Designing an antibody Fv against general stress protein CsbD

The target is general stress protein CsbD from Chitinophagaceae: MTNENVKPATAPTPFKVKGDWSIQSDKLKAKFPTLTDDDLKFETGKEAELLGKVGKRLNKNLLETTAILEKEIY

The starting Fv, with its heavy chain (HC) and light chain (LC) each numbered sequentially: VH: QVQLVQSGAEVKKPGSSVKVSCKASGGTFRLFIISWVRQAPGQGLEWMGGIVRLIDLINYAQKFQGRVTITADESTSTAYMELSSLRSEDTAVYYCARADVSDHSYAMYVWGKGTTVTVSS VL: QSVLTQPPSVSAAPGQKVTISCSGSSSNIGGNSVSWYQQLPGTAPKLLIYDNNKRPSGIPDRFSGSKSGTSATLGITGLQTGDEADYYCGTDLGYDGADSVFGGGTKLTVL

A model of the two together, with the target as the first chain:
């Protein structure tokens, strides 16, 4: 029961914070030491605000910031 | 190069709905931020809402919450704005405008020419 | 109900300088980039200034922008009659349902 079917190709899934954010935010701070706790403060449904704050801190646009966060969370 | 082509003028009765289209040519539609902005005769610009295609985020101005629906069709590179329960005060020019998530600024760099919607009683 | 406040009108003679103010708060101008739009009569708005003080290609350097605290300013020098237009400040906000992306607009008369 450990093998999962490969999902069929579908429209891109919206970015969502999933899993344990405290663990994932710690990983982000370790990799990007300039991020502050305030930059990573997150409330469910506020993904755009998180992306905006992280992007400003890292001097990255929304496309780049989304890619960074997706890599570390998924 | 990049253009936003809007649907034609509409005359509507109070209580009906209108759906305005905004077709993007050029660029990569997935990377667009499309905003809808209206301007009543002799009045200022009024932001209605917008869609960030990359993350499928849709925001509405509080004034229009419940009456406006913004959608997009990736296959035709077209955004839509539907305004329901029309009143005479909704008579305006409706613009779509674009920014790009890969830019370092999200100012509205590209504007459609506008769609005149007249709500007559 | 714009939360970005602009004077309703300004005027100056050809060749002179004018400034147009845009007052906001820490939640809009204070934390975000400011843009300015020019709307000539009967036309769609056109981006004039982005990211507080940058000009798109084709916008002459007599147009300038600045931001300080919760306020922004558009400066226009060497006024020409073709500069008669409505001018709007705006912010890049809009991700969380902001109600006022634009200021109320300022009509510039060149006389």
């Amino acid at each position: 029961m450990t093998n999962e079917n490969v999902k069929p190709a579908t429209a891109p899934t919206p970015f969502k914070v999933k899993g344990d954010w405290s663990i994932q935010s710690d990983k982000l701070k370790a990799k990007f030491p300039t991020l502050t706790d305030d930059d990573l403060k997150f409330e469910t449904g506020k993904e755009a605000e998180l992306l905006g704050k992280v992007g400003k801190r890292l001097n990255k646009n929304l496309l780049e910031t989304t890619a960074i966060l997706e890599k570390e969370i998924y | 190069q990049v253009q936003l082509v809007q649907s034609g003028a509409e005359v509507k009765k109070p209580g009906s709905s209108v759906k305005v289209s905004c077709k993007a040519s050029g660029g990569t539609f997935r990377l667009f931020i499309i905003s809808w902005v209206r301007q009543a005769p002799g009045q200022g610009l009024e932001w209605m809402g917008g869609i960030v295609r990359l993350i499928d985020l849709i925001n509405y101005a509080q004034k229009f919450q419940g009456r406006v629906t913004i959608t997009a069709d990736e296959s035709t590179s077209t955004a839509y704005m539907e305004l329901s329960s029309l009143r005479s005060e909704d008579t305006a020019v409706y613009y779509c405008a674009r920014a790009d998530v890969s830019d370092h600024s999200y100012a509205m760099y590209v504007w459609g020419k506008g769609t005149t919607v007249t709500v007559s009683s | 109900q714009s939360v970005l406040t602009q004077p309703p009108s300004v005027s100056a003679a050809p060749g002179q300088k004018v400034t147009i103010s845009c007052s906001g708060s820490s939640s809009n101008i204070g934390g975000n980039s400011v843009s300015w739009y020019q709307q000539l009569p009967g036309t769609a708005p056109k981006l004039l200034i982005y990211d507080n003080n940058k000009r798109p290609s084709g916008i002459p350097d007599r147009f300038s922008g600045s931001k300080s605290g919760t306020s922004a300013t558009l400066g226009i020098t060497g006024l020409q009659t073709g500069d008669e237009a409505d001018y709007y400040c705006g912010t890049d906000l809009g991700y969380d349902g902001a109600d006022s992306v634009f200021g109320g607009g300022t009509k510039l008369t060149v006389l």

All structures and binding effects here are computed predictions, and it would take experiments to confirm them.

1. Consider HC Asp103Leu + HC Tyr106Met + LC Tyr95Leu, which is predicted to make binding much worse than in the starting design. Before the edits, HC Tyr106 hydrogen-bonds to the backbone of target Leu62, LC Tyr95 rests against target Ala48, and HC Asp103 only grazes target Asn61. The edited Fv cannot be placed reliably on the target. Methionine lacks the tyrosine hydroxyl and leucine offers no flat ring, so either loss could matter, but the effects cannot be separated. The starting design stays.

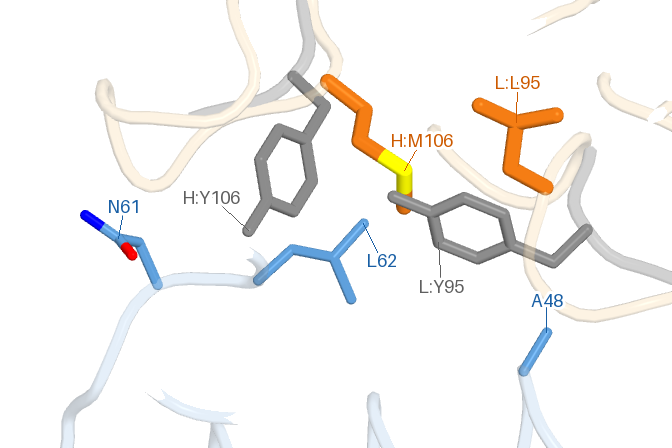
LC Tyr95Leu and HC Tyr106Met are laid onto the earlier pose, with old side chains in gray, new ones in orange, and target Ala48, Asn61 and Leu62 in blue. Dashes in these pictures mark polar contacts in a single prediction; some don't hold up in repeat predictions, and the text doesn't count them.

2. HC Val101Ser strengthens predicted binding to the target. Like valine, serine at this CDR-H3 position lies against target Leu62 and forms main-chain hydrogen bonds with the backbone of target Leu62 and Leu63. The pose shifts, however, and LC Tyr95 now sits against target Gly52. A smaller, unbranched side chain may let the loop settle more comfortably, although the residue's unchanged contacts do not explain the gain. The edit is carried forward.

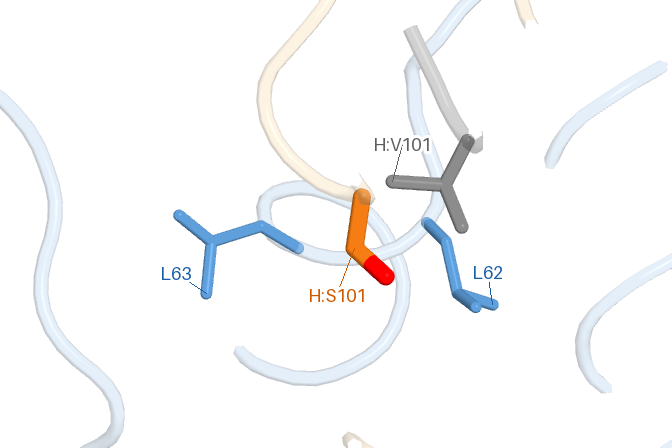
HC Val101Ser is shown with target Leu62 and Leu63.

3. For binding to the target, HC Val52Met + HC Ser102Thr + LC Tyr95Ser is predicted to be very harmful. In the best design so far, HC Val52 in CDR-H2 just brushes target Leu62, while HC Ser102 contacts target Leu63 and hydrogen-bonds through its backbone to target Asn61. No dependable pose emerges after the edits. Added bulk near the target leucines could be responsible, as could removing the LC Tyr95 ring from target Gly52. None of the edits is kept.

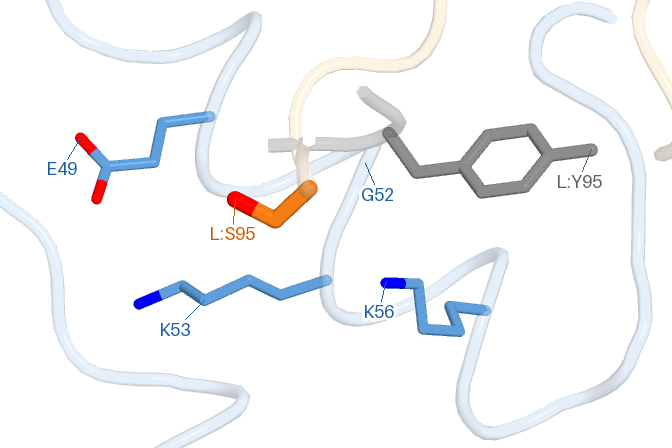
LC Tyr95Ser is shown with target Glu49, Gly52, Lys53 and Lys56.

4. If HC Ser101Val + HC Ser102Glu + LC Tyr95Gly is made, the Fv is expected to bind the target less well. These edits undo the serine of design 2, put a charge at a position that touches target Leu63, and strip away the side chain covering target Gly52. Each is a plausible cost, but the resulting pose is too uncertain to reveal new contacts. Design 2 remains the best design so far.

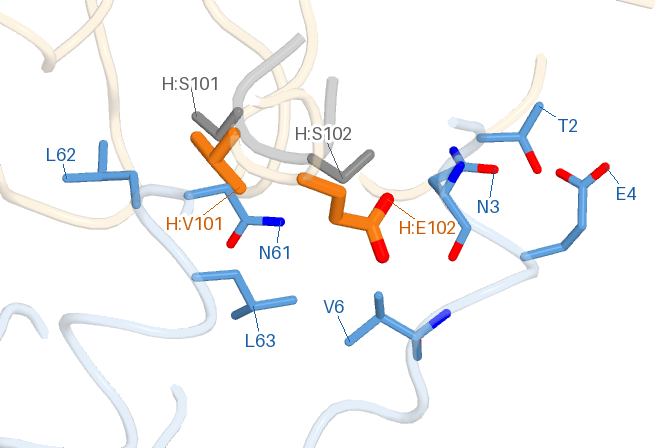
HC Ser102Glu and HC Ser101Val are shown with target Asn61, Leu62, Leu63 and residues near the target's N terminus.

5. If LC Asp96Asn goes ahead, the best design so far is predicted to be roughly matched as a binder. The aspartate in CDR-L3 makes only marginal contact with target Glu49. Its neutral replacement leans on target Ala48 in a shifted pose, and HC Tyr106 picks up a contact with target Leu62. Neither these contacts nor the removal of a negative charge near a glutamate yields a clear benefit, so the aspartate stays.

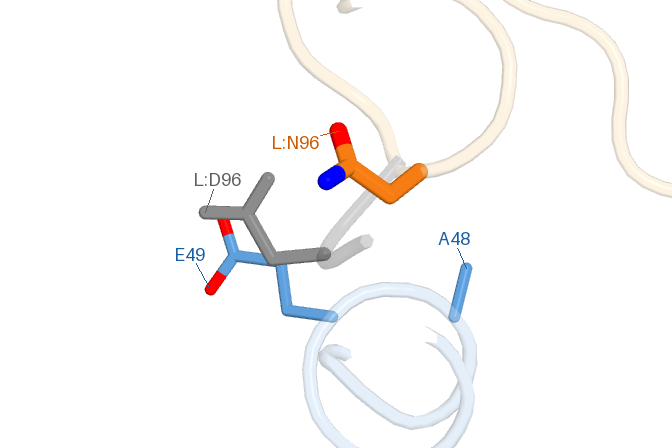
LC Asp96Asn is shown with target Ala48 and Glu49, with the old binder laid onto the new pose.

6. Consider HC Ser101Leu, which worsens computed binding sharply. The serine sits where CDR-H3 pairs with the backbone of target Leu62 and Leu63, and with leucine there the Fv finds no convincing placement. Main-chain hydrogen bonds need a close approach, which a bulky side chain probably obstructs. That reading fits the predicted order of serine ahead of valine, with leucine far behind serine. HC Ser101 is retained.

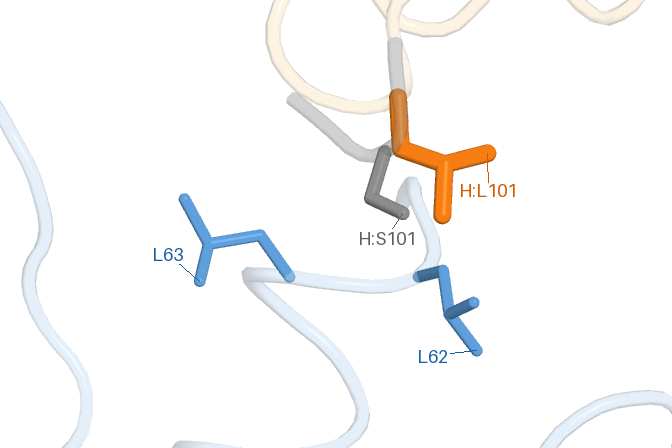
HC Ser101Leu is laid onto the earlier pose beside target Leu62 and Leu63.

7. HC Ser101Leu + HC Tyr106Ser + LC Asp99Gly weakens modelled binding to the target. The Fv adopts a different pose, in which HC positions 101 and 106 give up their hydrogen bonds to the backbone around target Leu62. HC Leu101 instead lies against target Leu63, Glu64 and Ala67, and HC Ser106 hydrogen-bonds to target Asn61 and Glu64. LC position 99 has no lasting contact in either form. The new interactions apparently fail to make up for the original backbone pairing, and the edits are dropped.

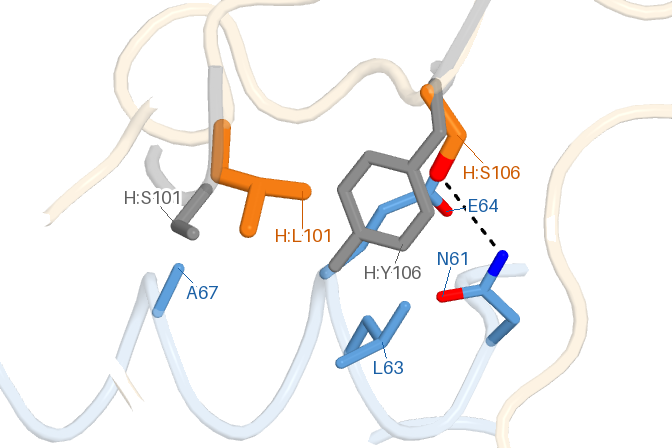
HC Ser101Leu and HC Tyr106Ser are shown with target Asn61, Leu63, Glu64 and Ala67, with the old binder laid onto the new pose.

8. For binding to the target, HC Arg30Leu + HC Ser102Tyr + HC Tyr106Leu is computed to be severely damaging. HC Arg30 in CDR-H1 scarcely reaches target Pro8, whereas HC Ser102 and HC Tyr106 engage the target stretch from Asn61 to Leu63. The new contacts are unknown because the pose is unreliable. Tyrosine may be too large at HC position 102, and a leucine side chain at HC position 106 cannot hydrogen-bond, but neither edit is tested alone. Design 2 stands.

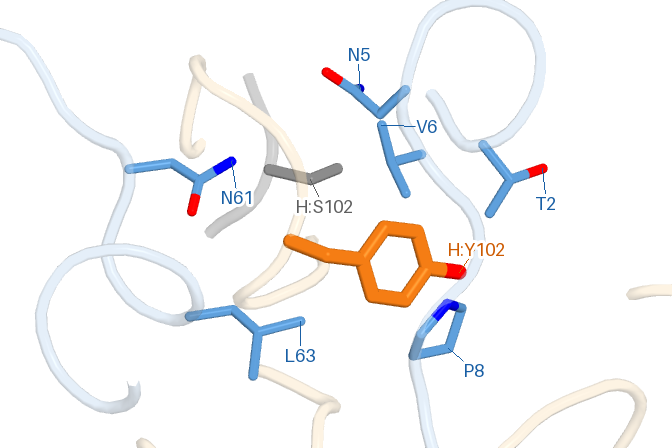
HC Ser102Tyr is shown with target Thr2, Asn5, Val6, Pro8, Asn61 and Leu63.

9. If LC Tyr95Trp is made, the Fv is predicted to bind the target about equally well. The tyrosine covers target Gly52, while the larger indole contacts target Leu62, which HC Tyr106 now also presses against. The position seems able to accept another aromatic ring, with no evident reward for extra size. The edit is not carried forward.

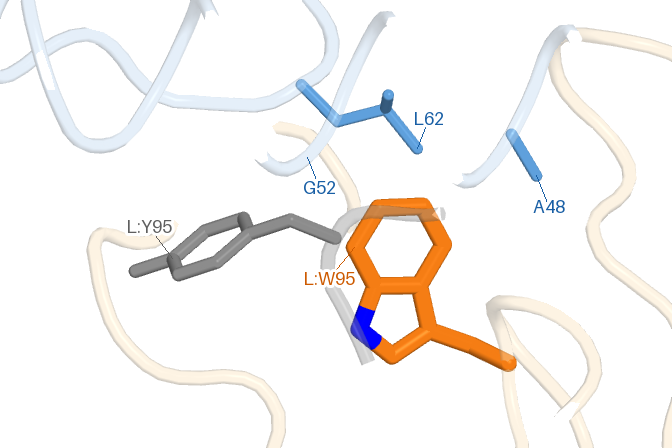
LC Tyr95Trp is shown with target Ala48, Gly52 and Leu62, with the old binder laid onto the new pose.

10. If HC Leu54Asp goes ahead, the best design so far is expected to remain much the better binder. This CDR-H2 leucine nestles against target Leu62 and Leu63, and the aspartate version has no trustworthy pose. The likely reason is that a carboxylate would have to shed its water against these nonpolar side chains while gaining no polar partner. HC Leu54 stays.

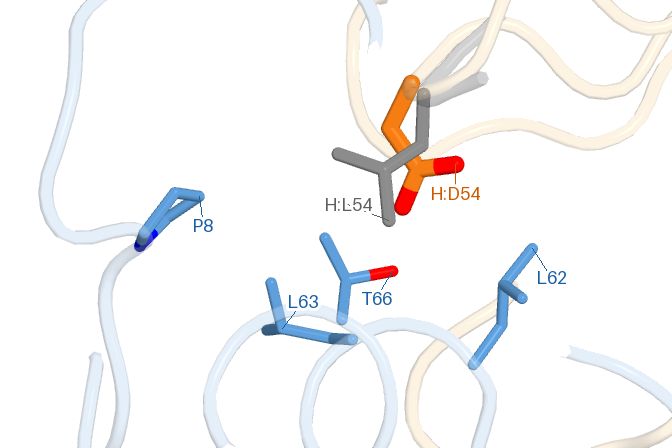
HC Leu54Asp is laid onto the earlier pose beside target Pro8, Leu62, Leu63 and Thr66.

11. Consider HC Leu31Ala, which brings a large drop in predicted binding. The leucine reaches from CDR-H1 to target Leu63, and once it is shortened the complex is no longer well defined. Alanine is still nonpolar, so the result suggests that this position also needs enough length to cover the target leucine. The edit is discarded.

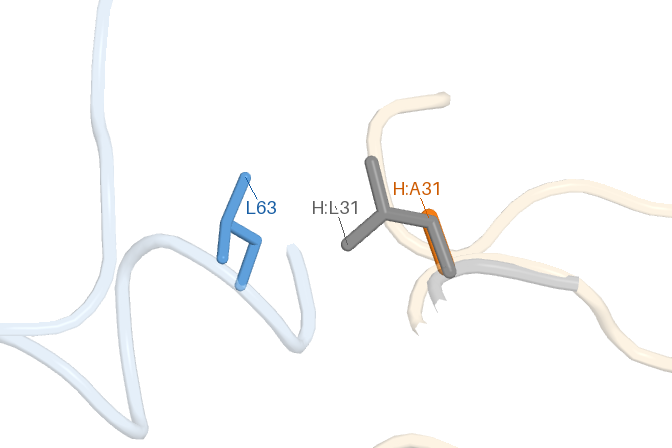
HC Leu31Ala is laid onto the earlier pose beside target Leu63.

12. HC Leu31Trp + HC Ile55Leu + LC Tyr95Phe strengthens computed binding to the target. HC Trp31 keeps the contact with target Leu63 and extends to target Lys7, which HC Ser102 now touches too. HC Leu55 meets target Ala48, Leu51 and Leu62, just as isoleucine does. LC Phe95 stays over target Gly52, reaches target Leu62, and gains a main-chain hydrogen bond with the backbone of target Glu49. Fuller coverage of the nonpolar surface and the added hydrogen bond plausibly help, though no single edit can take the credit. All three are carried forward.

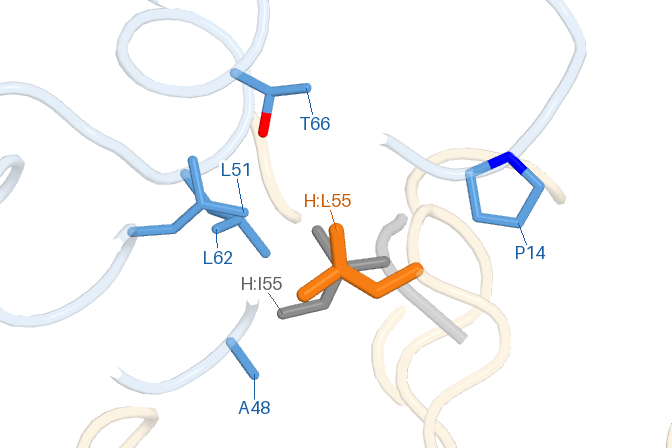
HC Ile55Leu is shown with target Pro14, Ala48, Leu51, Leu62 and Thr66.

13. For binding to the target, HC Phe32Tyr + HC Leu57Trp + HC His104Lys is predicted to be beneficial. In design 12, HC Leu57 in CDR-H2 only skims target Ala48, whereas tryptophan makes a solid contact there. HC position 104 loses its faint touch on target Asn61, and HC position 32 has no consistent contact before or after. A broad ring over a small alanine is an appealing explanation, but the other edits may act indirectly and none is isolated. All three are kept, making this the best design so far.

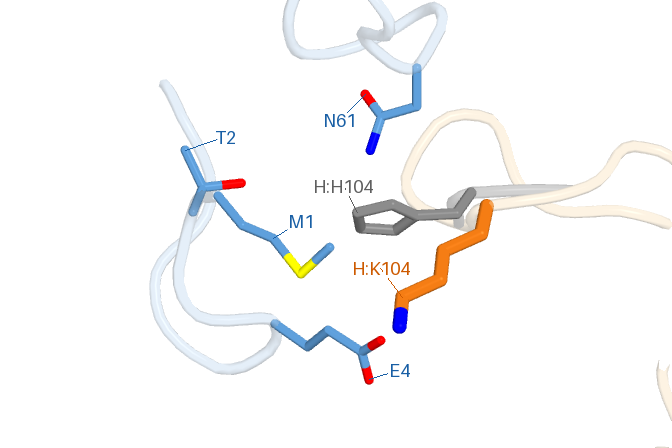
HC His104Lys is shown with target Met1, Thr2, Glu4 and Asn61.

14. If LC Phe95Gly is made, the Fv is expected to bind the target far less well. The phenylalanine spans target Ala48, Gly52 and Leu62, and its backbone hydrogen-bonds to that of target Glu49. Glycine holds none of these contacts, even though it has the main-chain atoms for the hydrogen bond. The ring probably both fills the space over the target's helical glycine and steadies CDR-L3. LC Phe95 is retained.

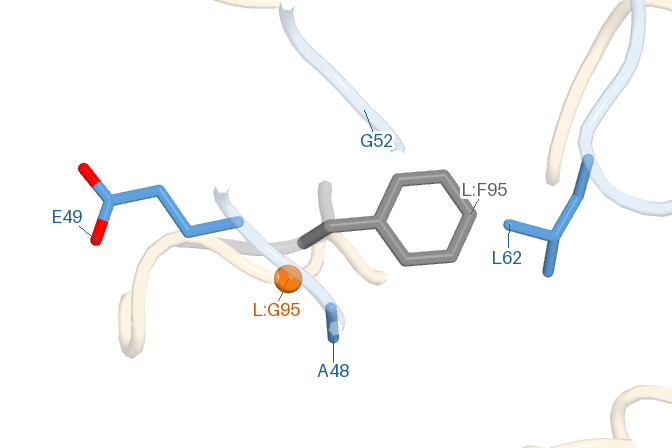
LC Phe95Gly is shown with target Ala48, Glu49, Gly52 and Leu62.

15. If LC Asp99Arg goes ahead, the best design so far is predicted to stay the better binder. Neither residue at this CDR-L3 position contacts the target persistently, yet LC Phe95 loses its contact with target Ala48, and LC Asp96 comes away from target Glu49. HC Lys104 gains a hydrogen bond to the backbone of target Asn59, which apparently does not compensate. The longer, oppositely charged side chain may disturb the loop's shape. The edit is dropped.

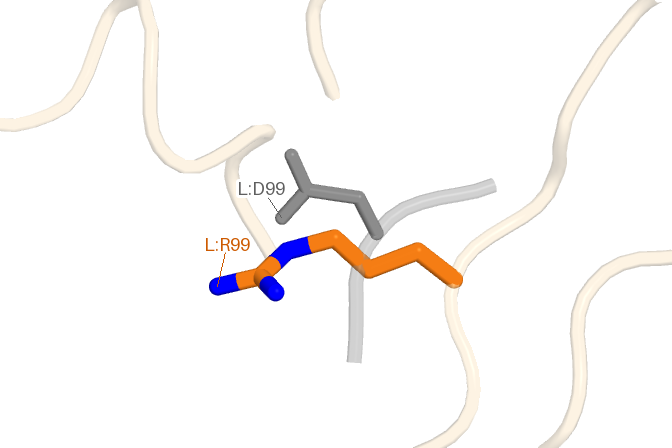
LC Asp99Arg is shown with no target residue close enough to be drawn.

Design 13 is the best overall, with a confidently modelled interface and far better predicted binding than the start. It carries HC Leu31Trp + HC Phe32Tyr + HC Ile55Leu + HC Leu57Trp + HC Val101Ser + HC His104Lys + LC Tyr95Phe.

Its sequence is: VH: QVQLVQSGAEVKKPGSSVKVSCKASGGTFRWYIISWVRQAPGQGLEWMGGIVRLLDWINYAQKFQGRVTITADESTSTAYMELSSLRSEDTAVYYCARADSSDKSYAMYVWGKGTTVTVSS VL: QSVLTQPPSVSAAPGQKVTISCSGSSSNIGGNSVSWYQQLPGTAPKLLIYDNNKRPSGIPDRFSGSKSGTSATLGITGLQTGDEADYYCGTDLGFDGADSVFGGGTKLTVL

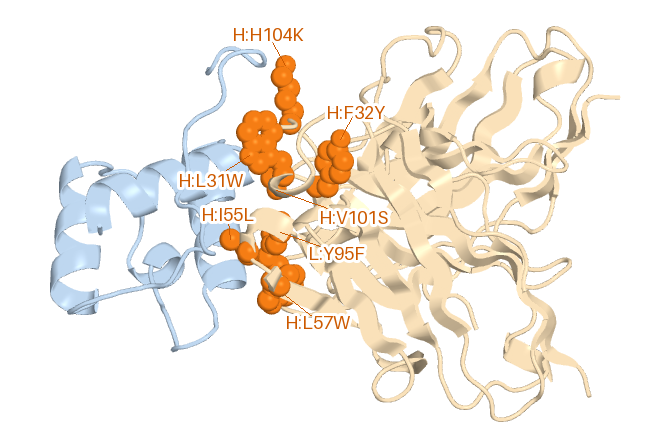
The whole final complex is shown with the target in pale blue, the Fv in pale orange, and the side chains that differ from the start as orange spheres.

The predictions favor a binder that hydrogen-bonds to the target from Asn61 to Leu63 and surrounds the leucines there with nonpolar side chains. In CDR-H3, that means a small residue at HC position 101, where serine is the best of those tried. HC Ser102 and HC Tyr106 add hydrogen bonds and appear worth keeping, although they are only ever replaced alongside other edits.

Around this center, the predictions favor a large hydrophobic residue at HC position 31 against target Leu63, and aliphatic residues at HC positions 54 and 55 against target Leu51, Leu62 and Leu63. They also favor an aromatic ring at LC position 95, where phenylalanine covers target Ala48, Gly52 and Leu62. The rim is completed by HC Trp57 on target Ala48, HC Asp56 on target Pro14 and LC Asp96 on target Glu49. The changes to avoid, on computed binding, are bulk at HC position 101, a negative charge at HC position 54, truncation at HC position 31 or LC position 95, and arginine at LC position 99, which seems to unsettle neighboring contacts without engaging the target itself.